User: What surface does this minibinder cover on dephospho-CoA kinase from a Flavobacteriales bacterium?

Target: MKKIGITGGIGVGKTFVSEIFSRLGVPVFSADTEARKCMHDSDDLKNSITSHFGNGIYKKGILQKEILANIVFSDSKKLQELNNLVHPFVQNKFEIWQKEQTTPFVLKEAAILFESGAHIGLDGVICVTAPLQIRIQRVMQRDNCTKEDIIKRMENQIPQDKKEQLSDFVIVNDGKEKLLPQIQAIIKKINAL

Starting binder: DEDAEAFLVAVIFAMKERGYNYTLEDLDNMSDEELIAVVKEALEVMKEDPTRYNMIYYLWRIM

Predicted starting complex, target first:
Amino acid sequence: MKKIGITGGIGVGKTFVSEIFSRLGVPVFSADTEARKCMHDSDDLKNSITSHFGNGIYKKGILQKEILANIVFSDSKKLQELNNLVHPFVQNKFEIWQKEQTTPFVLKEAAILFESGAHIGLDGVICVTAPLQIRIQRVMQRDNCTKEDIIKRMENQIPQDKKEQLSDFVIVNDGKEKLLPQIQAIIKKINAL
Amino acid sequence: DEDAEAFLVAVIFAMKERGYNYTLEDLDNMSDEELIAVVKEALEVMKEDPTRYNMIYYLWRIM
Repeated sequence: MKKIGITGGIGVGKTFVSEIFSRLGVPVFSADTEARKCMHDSDDLKNSITSHFGNGIYKKGILQKEILANIVFSDSKKLQELNNLVHPFVQNKFEIWQKEQTTPFVLKEAAILFESGAHIGLDGVICVTAPLQIRIQRVMQRDNCTKEDIIKRMENQIPQDKKEQLSDFVIVNDGKEKLLPQIQAIIKKINAL
Repeated sequence: DEDAEAFLVAVIFAMKERGYNYTLEDLDNMSDEELIAVVKEALEVMKEDPTRYNMIYYLWRIM
């Protein structure tokens, strides 16, 4: 059984693409959903976070989101330390879950696949991509400006997404190219591996 | 929207590198043109350390 990651930057529609794979019979593990569950519900993870970042992070078992954010978001080292505490819990859930699957391959859906090192041990990676202007429009849900004016202001400042360069497959979700033919072609390629 | 809020949190922390202390309320009250200008400057900051700001977006969403 092959283990394939699916990732993408902010606003690319990674979850929607993953849902299409799921409807086509490919089991999908949501690393993002499981990370959230662990941070709110795992006593072992809560204790690790408290020991590392301070006793004020949880009050009566409830995550103090703004307190933790203010500690870790100002410091890239602390961001990575928080991720390193969370990642093993999510990885353990993935290992248990994937052993229950009987399909030719499974998807591991993760927003920070390469950034967290969660791509290590996977047999391949799919990157979902979209133009930056479309990604921002989707995230902010603002259609008051003309699309052409927004694109012109941002074209020369769009960074290349390293996720695409590191990935084995790319799905374009730009509202112009059809998703289903791209997904079916990738399924065929993965099944032939 | 959780995706929109997490992106704006990443913008807030990026703009702290430029000496601005925006809140989510500040960004929500901006005109589209003002917000686009802030986001463009924040994207320049994020370009210098994309891993950090992708992680801020992700971690805010899962918190």

Expert: It covers two areas. The binder's fourth helix and tail lie across a largely hydrophobic patch around target Met39, Phe73, Leu79 and Ile112, while its third helix meets target residues from Ile136 to Pro159. All structures and binding outcomes here are computed rather than measured, so they may be mistaken.

User: How does binding shift, if at all, with M63L?

Expert: It is predicted to shift downward, so the start remains the running best. Met63, the binder's last residue, rests against target Leu63, Lys65, Leu68 and Phe73. Leucine keeps the backbone hydrogen bond to target His40 and gains Met39, but loses Phe73. Methionine's longer, unbranched chain probably fits this pocket better.

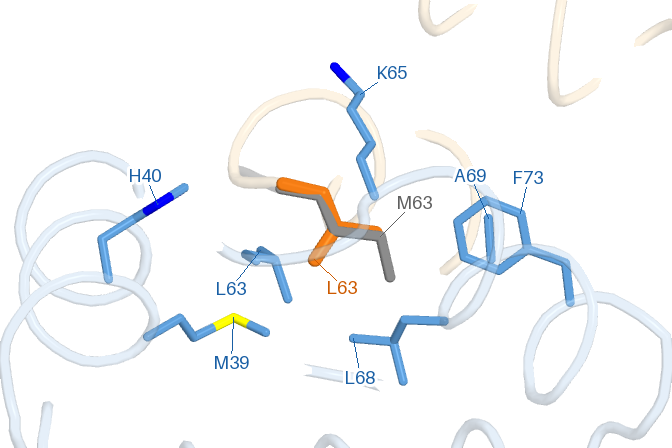
M63L, with the old side chain gray, the new one orange and target residues blue, including Met39, His40, Leu68 and Phe73. Only one of the repeated predictions is pictured each time, with dashes for its possible hydrogen bonds; the text goes by what most predictions agree on, which may be fewer bonds.

User: Is the variant with T51S and M63E an improvement over the running best?

Expert: No, it is a large predicted step backward. Binder Thr51 originally touches target Glu115, but the variant cannot be placed reliably, so its contacts are unknown. A charge in Met63's hydrophobic pocket is a plausible cause, though this pair cannot separate the swaps.

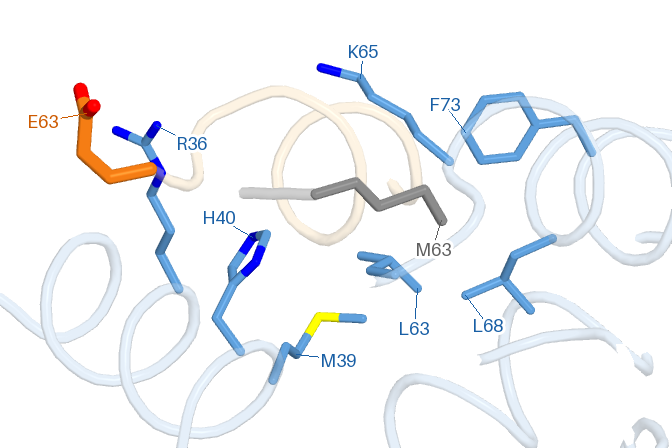
M63E, with the variant laid onto the earlier design's pose, near target Arg36, Met39, His40 and Phe73.

User: Do V9W and M55S together leave binding unchanged?

Expert: No, predicted binding goes down. In the binder's first helix, Trp9 touches target Phe73 as valine does. In the fourth, Met55 spans target Leu79, Gln80 and Asn83, whereas serine reaches only Leu79. That lost packing may explain the decline, but the bulky tryptophan could contribute.

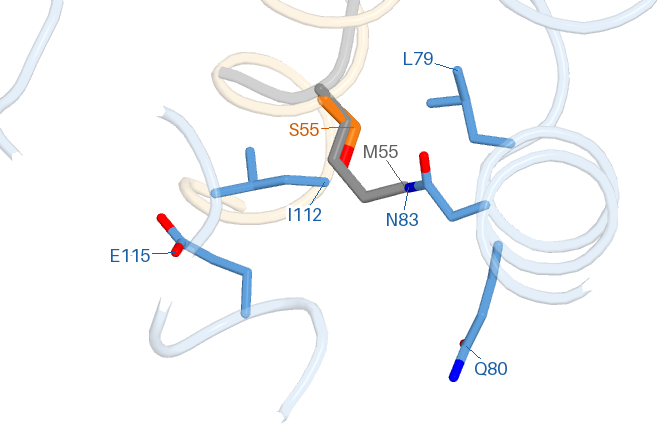
M55S beside target Leu79, Gln80 and Asn83.

User: Which way, if any, does L43Q move binding?

Expert: Upward, in the prediction, and this variant becomes the running best. In the binder's third helix, Leu43 leans on target Ile136; glutamine instead hydrogen-bonds to the backbone of target Met154 and touches Gln157. The binder also repositions, bringing its first helix against target Ile151 and Lys152. The gain may reflect that new seating as much as the amide's bond.

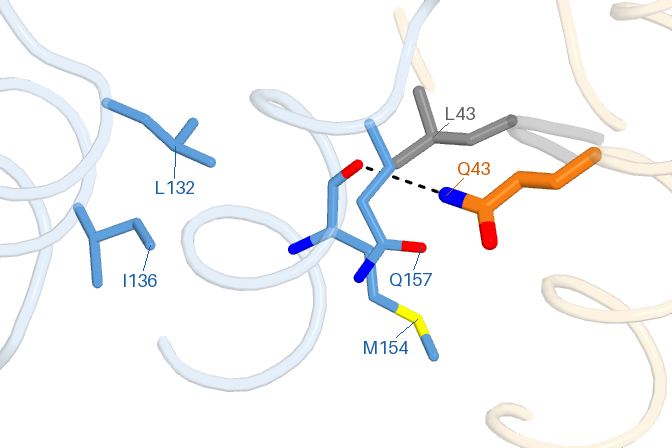
L43Q among target Leu132, Ile136, Met154 and Gln157.

User: Does K47V with I56M improve on the running best?

Expert: No, it is a computed step backward. Binder position 47 still touches target Pro159, and position 56 still touches target Phe73. Binder Gln43 moves its hydrogen bond from the backbone of target Met154 to that of Gln157, but the contacts offer no clear cause.

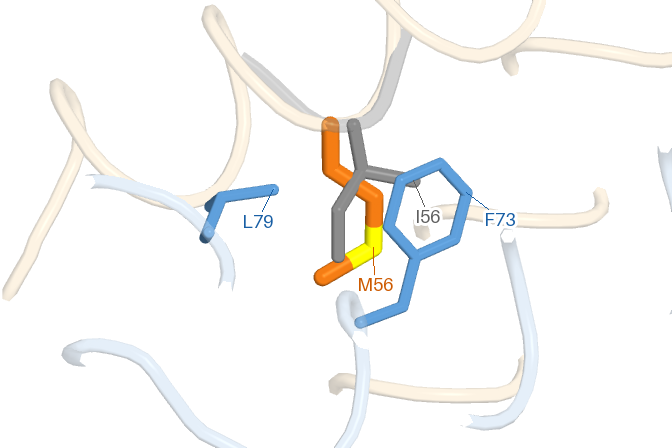
I56M beside target Phe73 and Leu79.

User: Is binding unchanged with F13T and Y58L?

Expert: No, modelled binding falls sharply. Binder Phe13 lies against target Phe73 and Ser74, while the smaller threonine only grazes Phe73. Binder Leu58 keeps tyrosine's contact with target Ile112 and adds Ala111. Both swaps remove a broad aromatic face, and either loss could matter.

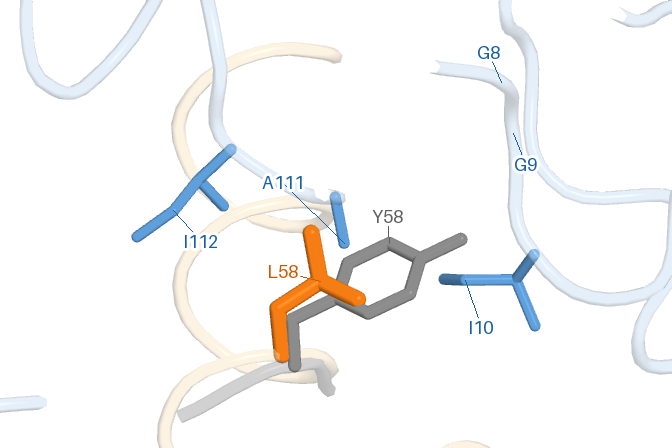
Y58L near target Ile10, Ala111 and Ile112.

User: How does binding shift with I56M alone?

Expert: It is expected to shift downward, so this swap is unfavorable even without K47V. Both side chains touch target Phe73, but binder Pro50 and Asn54 lose their contacts with target Pro159. The stiffer, branched isoleucine may seat the fourth helix better.

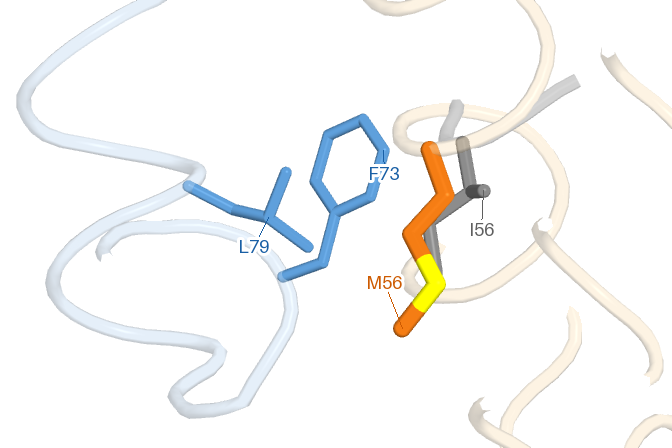
I56M with target Phe73 and Leu79.

User: Is the F7Y and M55R variant an improvement?

Expert: No, the prediction is a step backward. In the binder's first helix, Tyr7 keeps phenylalanine's contacts with target Ile151, Met154 and Glu155 but loses Ile158. Binder Arg55 keeps target Leu79 and Gln80 but loses Asn83 and Glu115. Added polarity may disturb packing at either site.

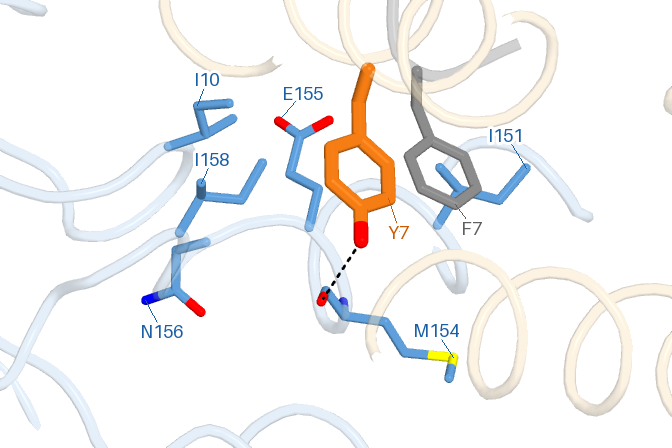
F7Y near target Ile151, Met154, Glu155 and Ile158.

User: Do Y58F and L59Y leave binding where it is?

Expert: No, predicted binding rises greatly, and both swaps join L43Q in the running best. In the binder's fourth helix, Phe58 keeps target Ile112 and adds Asp32. Binder Leu59 touches target Phe73 and Leu79, whereas tyrosine reaches Met39, Phe73, Leu82 and Ile112 and hydrogen-bonds to Asn83. Its ring seems to fill a hydrophobic hollow that offers a partner for the hydroxyl, though neither swap can take the credit alone.

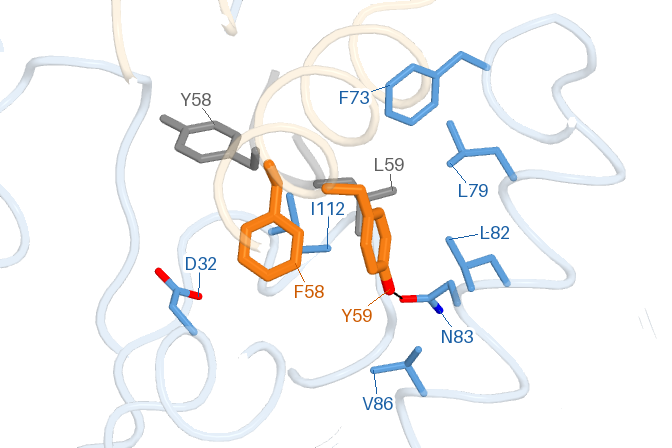
L59Y and Y58F among target Asp32, Phe73, Leu82, Asn83 and Ile112.

User: Does W60Q shift binding either way?

Expert: There is no appreciable predicted shift, and the running best keeps tryptophan. Binder Trp60 covers target Lys65, Glu66, Ala69 and Phe73. Glutamine retains only Phe73 and the backbone hydrogen bond to Lys65, which suggests that the ring's extra coverage adds little.

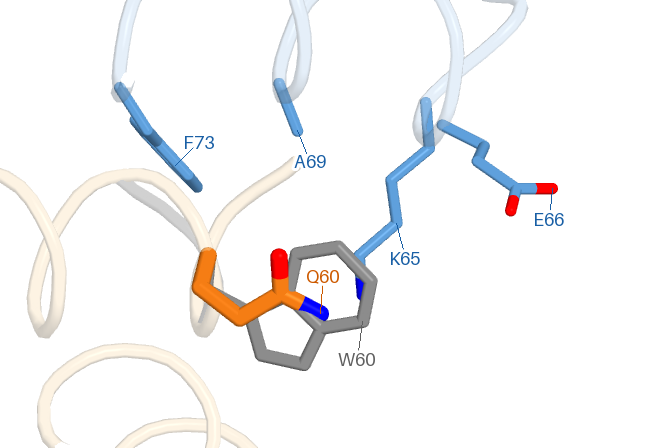
W60Q beside target Lys65, Glu66, Ala69 and Phe73.

User: Is T51Y with Y59K better than the running best?

Expert: No, it is modelled as a large step backward. Binder Tyr51 touches target Glu115 just as threonine does. Binder Lys59 loses tyrosine's contacts with target Met39 and Leu82 and its hydrogen bond to Asn83. Putting a charge in that hollow is probably costly, although T51Y may contribute.

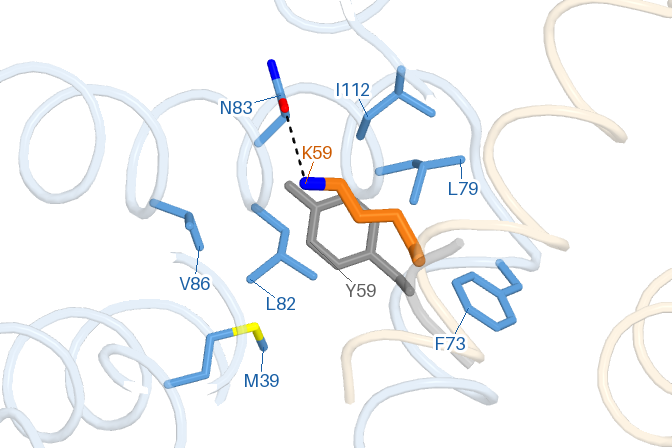
Y59K among target Met39, Phe73, Leu82 and Asn83.

User: Does L35Y leave binding unchanged?

Expert: Yes, essentially unchanged in the prediction, so it is not carried forward. In the binder's third helix, Leu35 touches target Lys147, and tyrosine adds Ile150. The site appears to accept a ring without rewarding it.

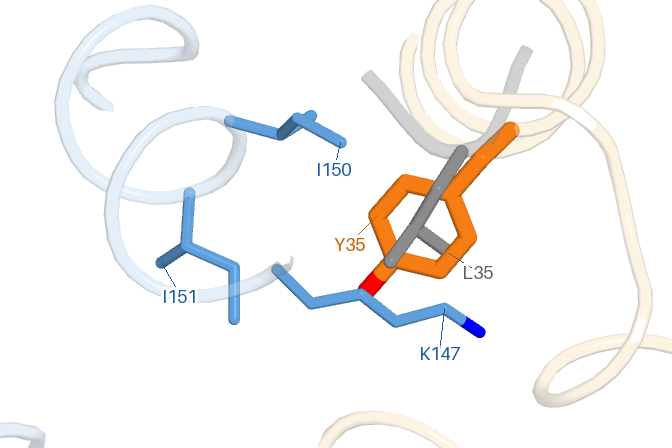
L35Y near target Lys147, Ile150 and Ile151.

User: How does binding respond to F13Y with Y59F?

Expert: It shifts downward in the prediction. Binder Tyr13 keeps target Phe73 and Ser74 and adds a hydrogen bond to Asn70. Binder Phe59 stays in the hollow but loses the bond to target Asn83 and trades Ile112 for Leu79. A hydroxyl may be worth more at position 59 than at 13, though neither swap is isolated.

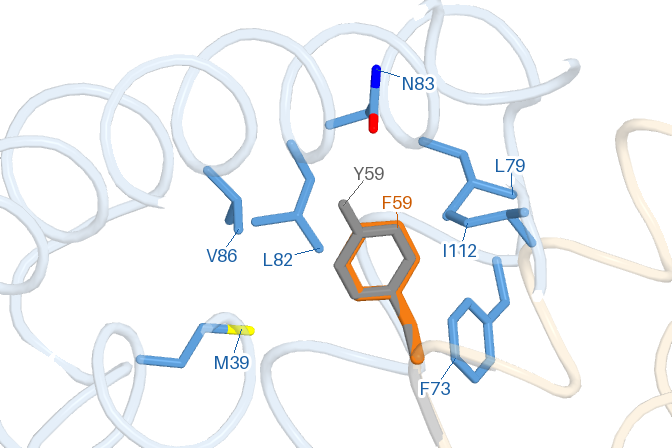
Y59F among target Phe73, Leu79, Asn83 and Ile112.

User: Is the D32M variant an improvement?

Expert: No, it is predicted to be on par, and aspartate stays. Binder Asp32, in the third helix, touches target Ile150; methionine also reaches Cys145 and Thr146. Elsewhere, binder Gln43 regains its bond to target Met154 while binder Asn54 loses its bond to target Glu115, so the changes may cancel.

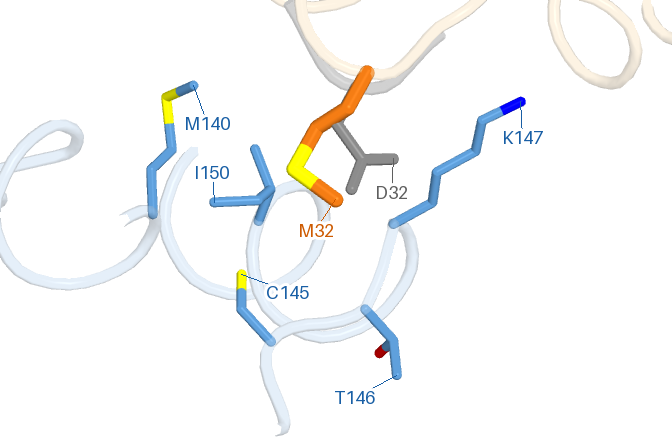
D32M beside target Cys145, Thr146 and Ile150.

User: Does binding stay the same with V39I and W60D?

Expert: No, computed binding goes down. Binder position 39 touches target Met154 either way. Binder Asp60 gains a salt bridge to target Lys65 but keeps only Phe73 from tryptophan's packing. Since glutamine tolerates that loss, the cause may be the charge near target Glu66, aspartate's poor fit in helices, or the larger Ile39.

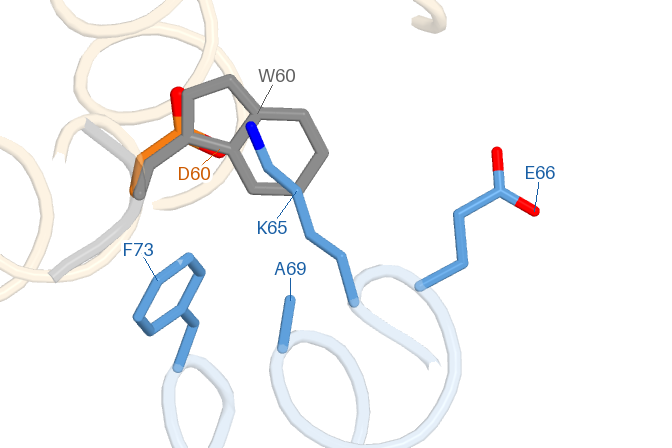
W60D near target Lys65, Glu66 and Phe73.

User: What shift, if any, comes with M63E alone?

Expert: A large downward one is predicted. Binder Met63 nestles among target Met39, Leu63, Lys65, Leu68 and Phe73, whereas glutamate merely brushes Arg36 and His40. The binder's backbone bonds to target His40 and Lys65 also disappear. The pocket apparently excludes the carboxylate, which could also explain the earlier pairing with T51S.

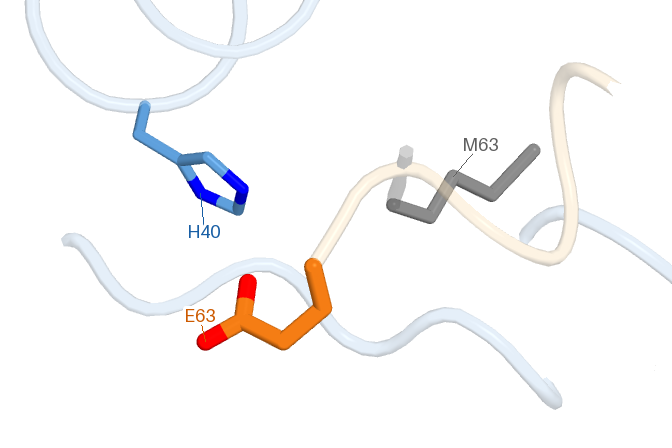
M63E near target His40, with the old binder laid onto the new pose.

User: Does W60Y with M63L improve on the running best?

Expert: No, it is an expected step backward. Binder Tyr60 touches only target Phe73 and loses the backbone bond to Lys65. Binder Leu63 gains target Ala69 but again loses Phe73. This agrees with M63L alone, leaving the share of W60Y uncertain.

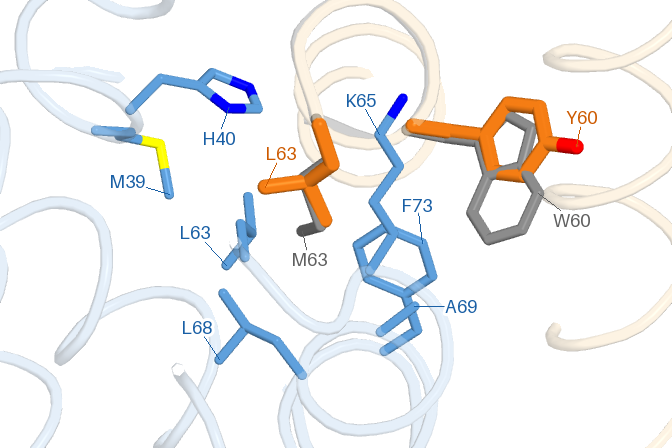
M63L and W60Y among target Met39, Lys65, Ala69 and Phe73.

User: Which design comes out best overall?

Expert: The one carrying L43Q, Y58F and L59Y, predicted to bind far better than the start.

Final binder: DEDAEAFLVAVIFAMKERGYNYTLEDLDNMSDEELIAVVKEAQEVMKEDPTRYNMIYFYWRIM

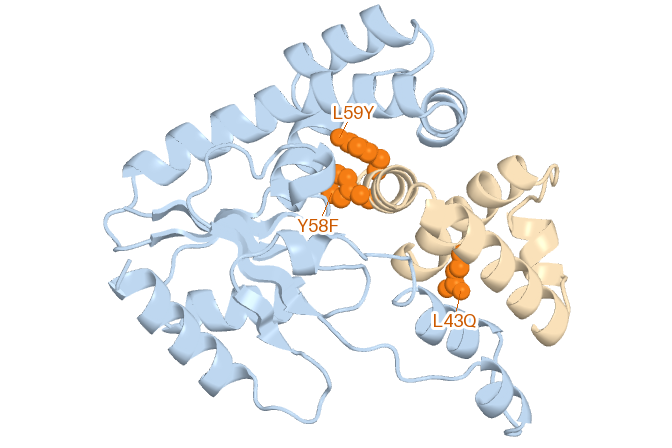
The final complex, with the target pale blue, the binder pale orange and the side chains from L43Q, Y58F and L59Y as orange spheres.

User: What does this target want from a binder?

Expert: The predictions favor close hydrophobic packing by the binder's fourth helix and tail. Binder Tyr59 fills the hollow by target Phe73 and bonds to Asn83, with binder Phe58 beside it on target Ile112. Binder position 63 favors methionine over leucine, and position 56 isoleucine over methionine. Paired swaps suggest keeping binder Phe13 and Met55 too. On the third helix, glutamine is favored over leucine at 43, although its hydrogen bond does not persist in the final model.

Binder positions 32, 35 and 60 each tolerate a quite different side chain, so more contact does not by itself improve predicted binding. The predictions argue most clearly against glutamate at binder position 63 and, from paired swaps, against charges at 55, 59 or 60 and removing the rings at 13 and 58.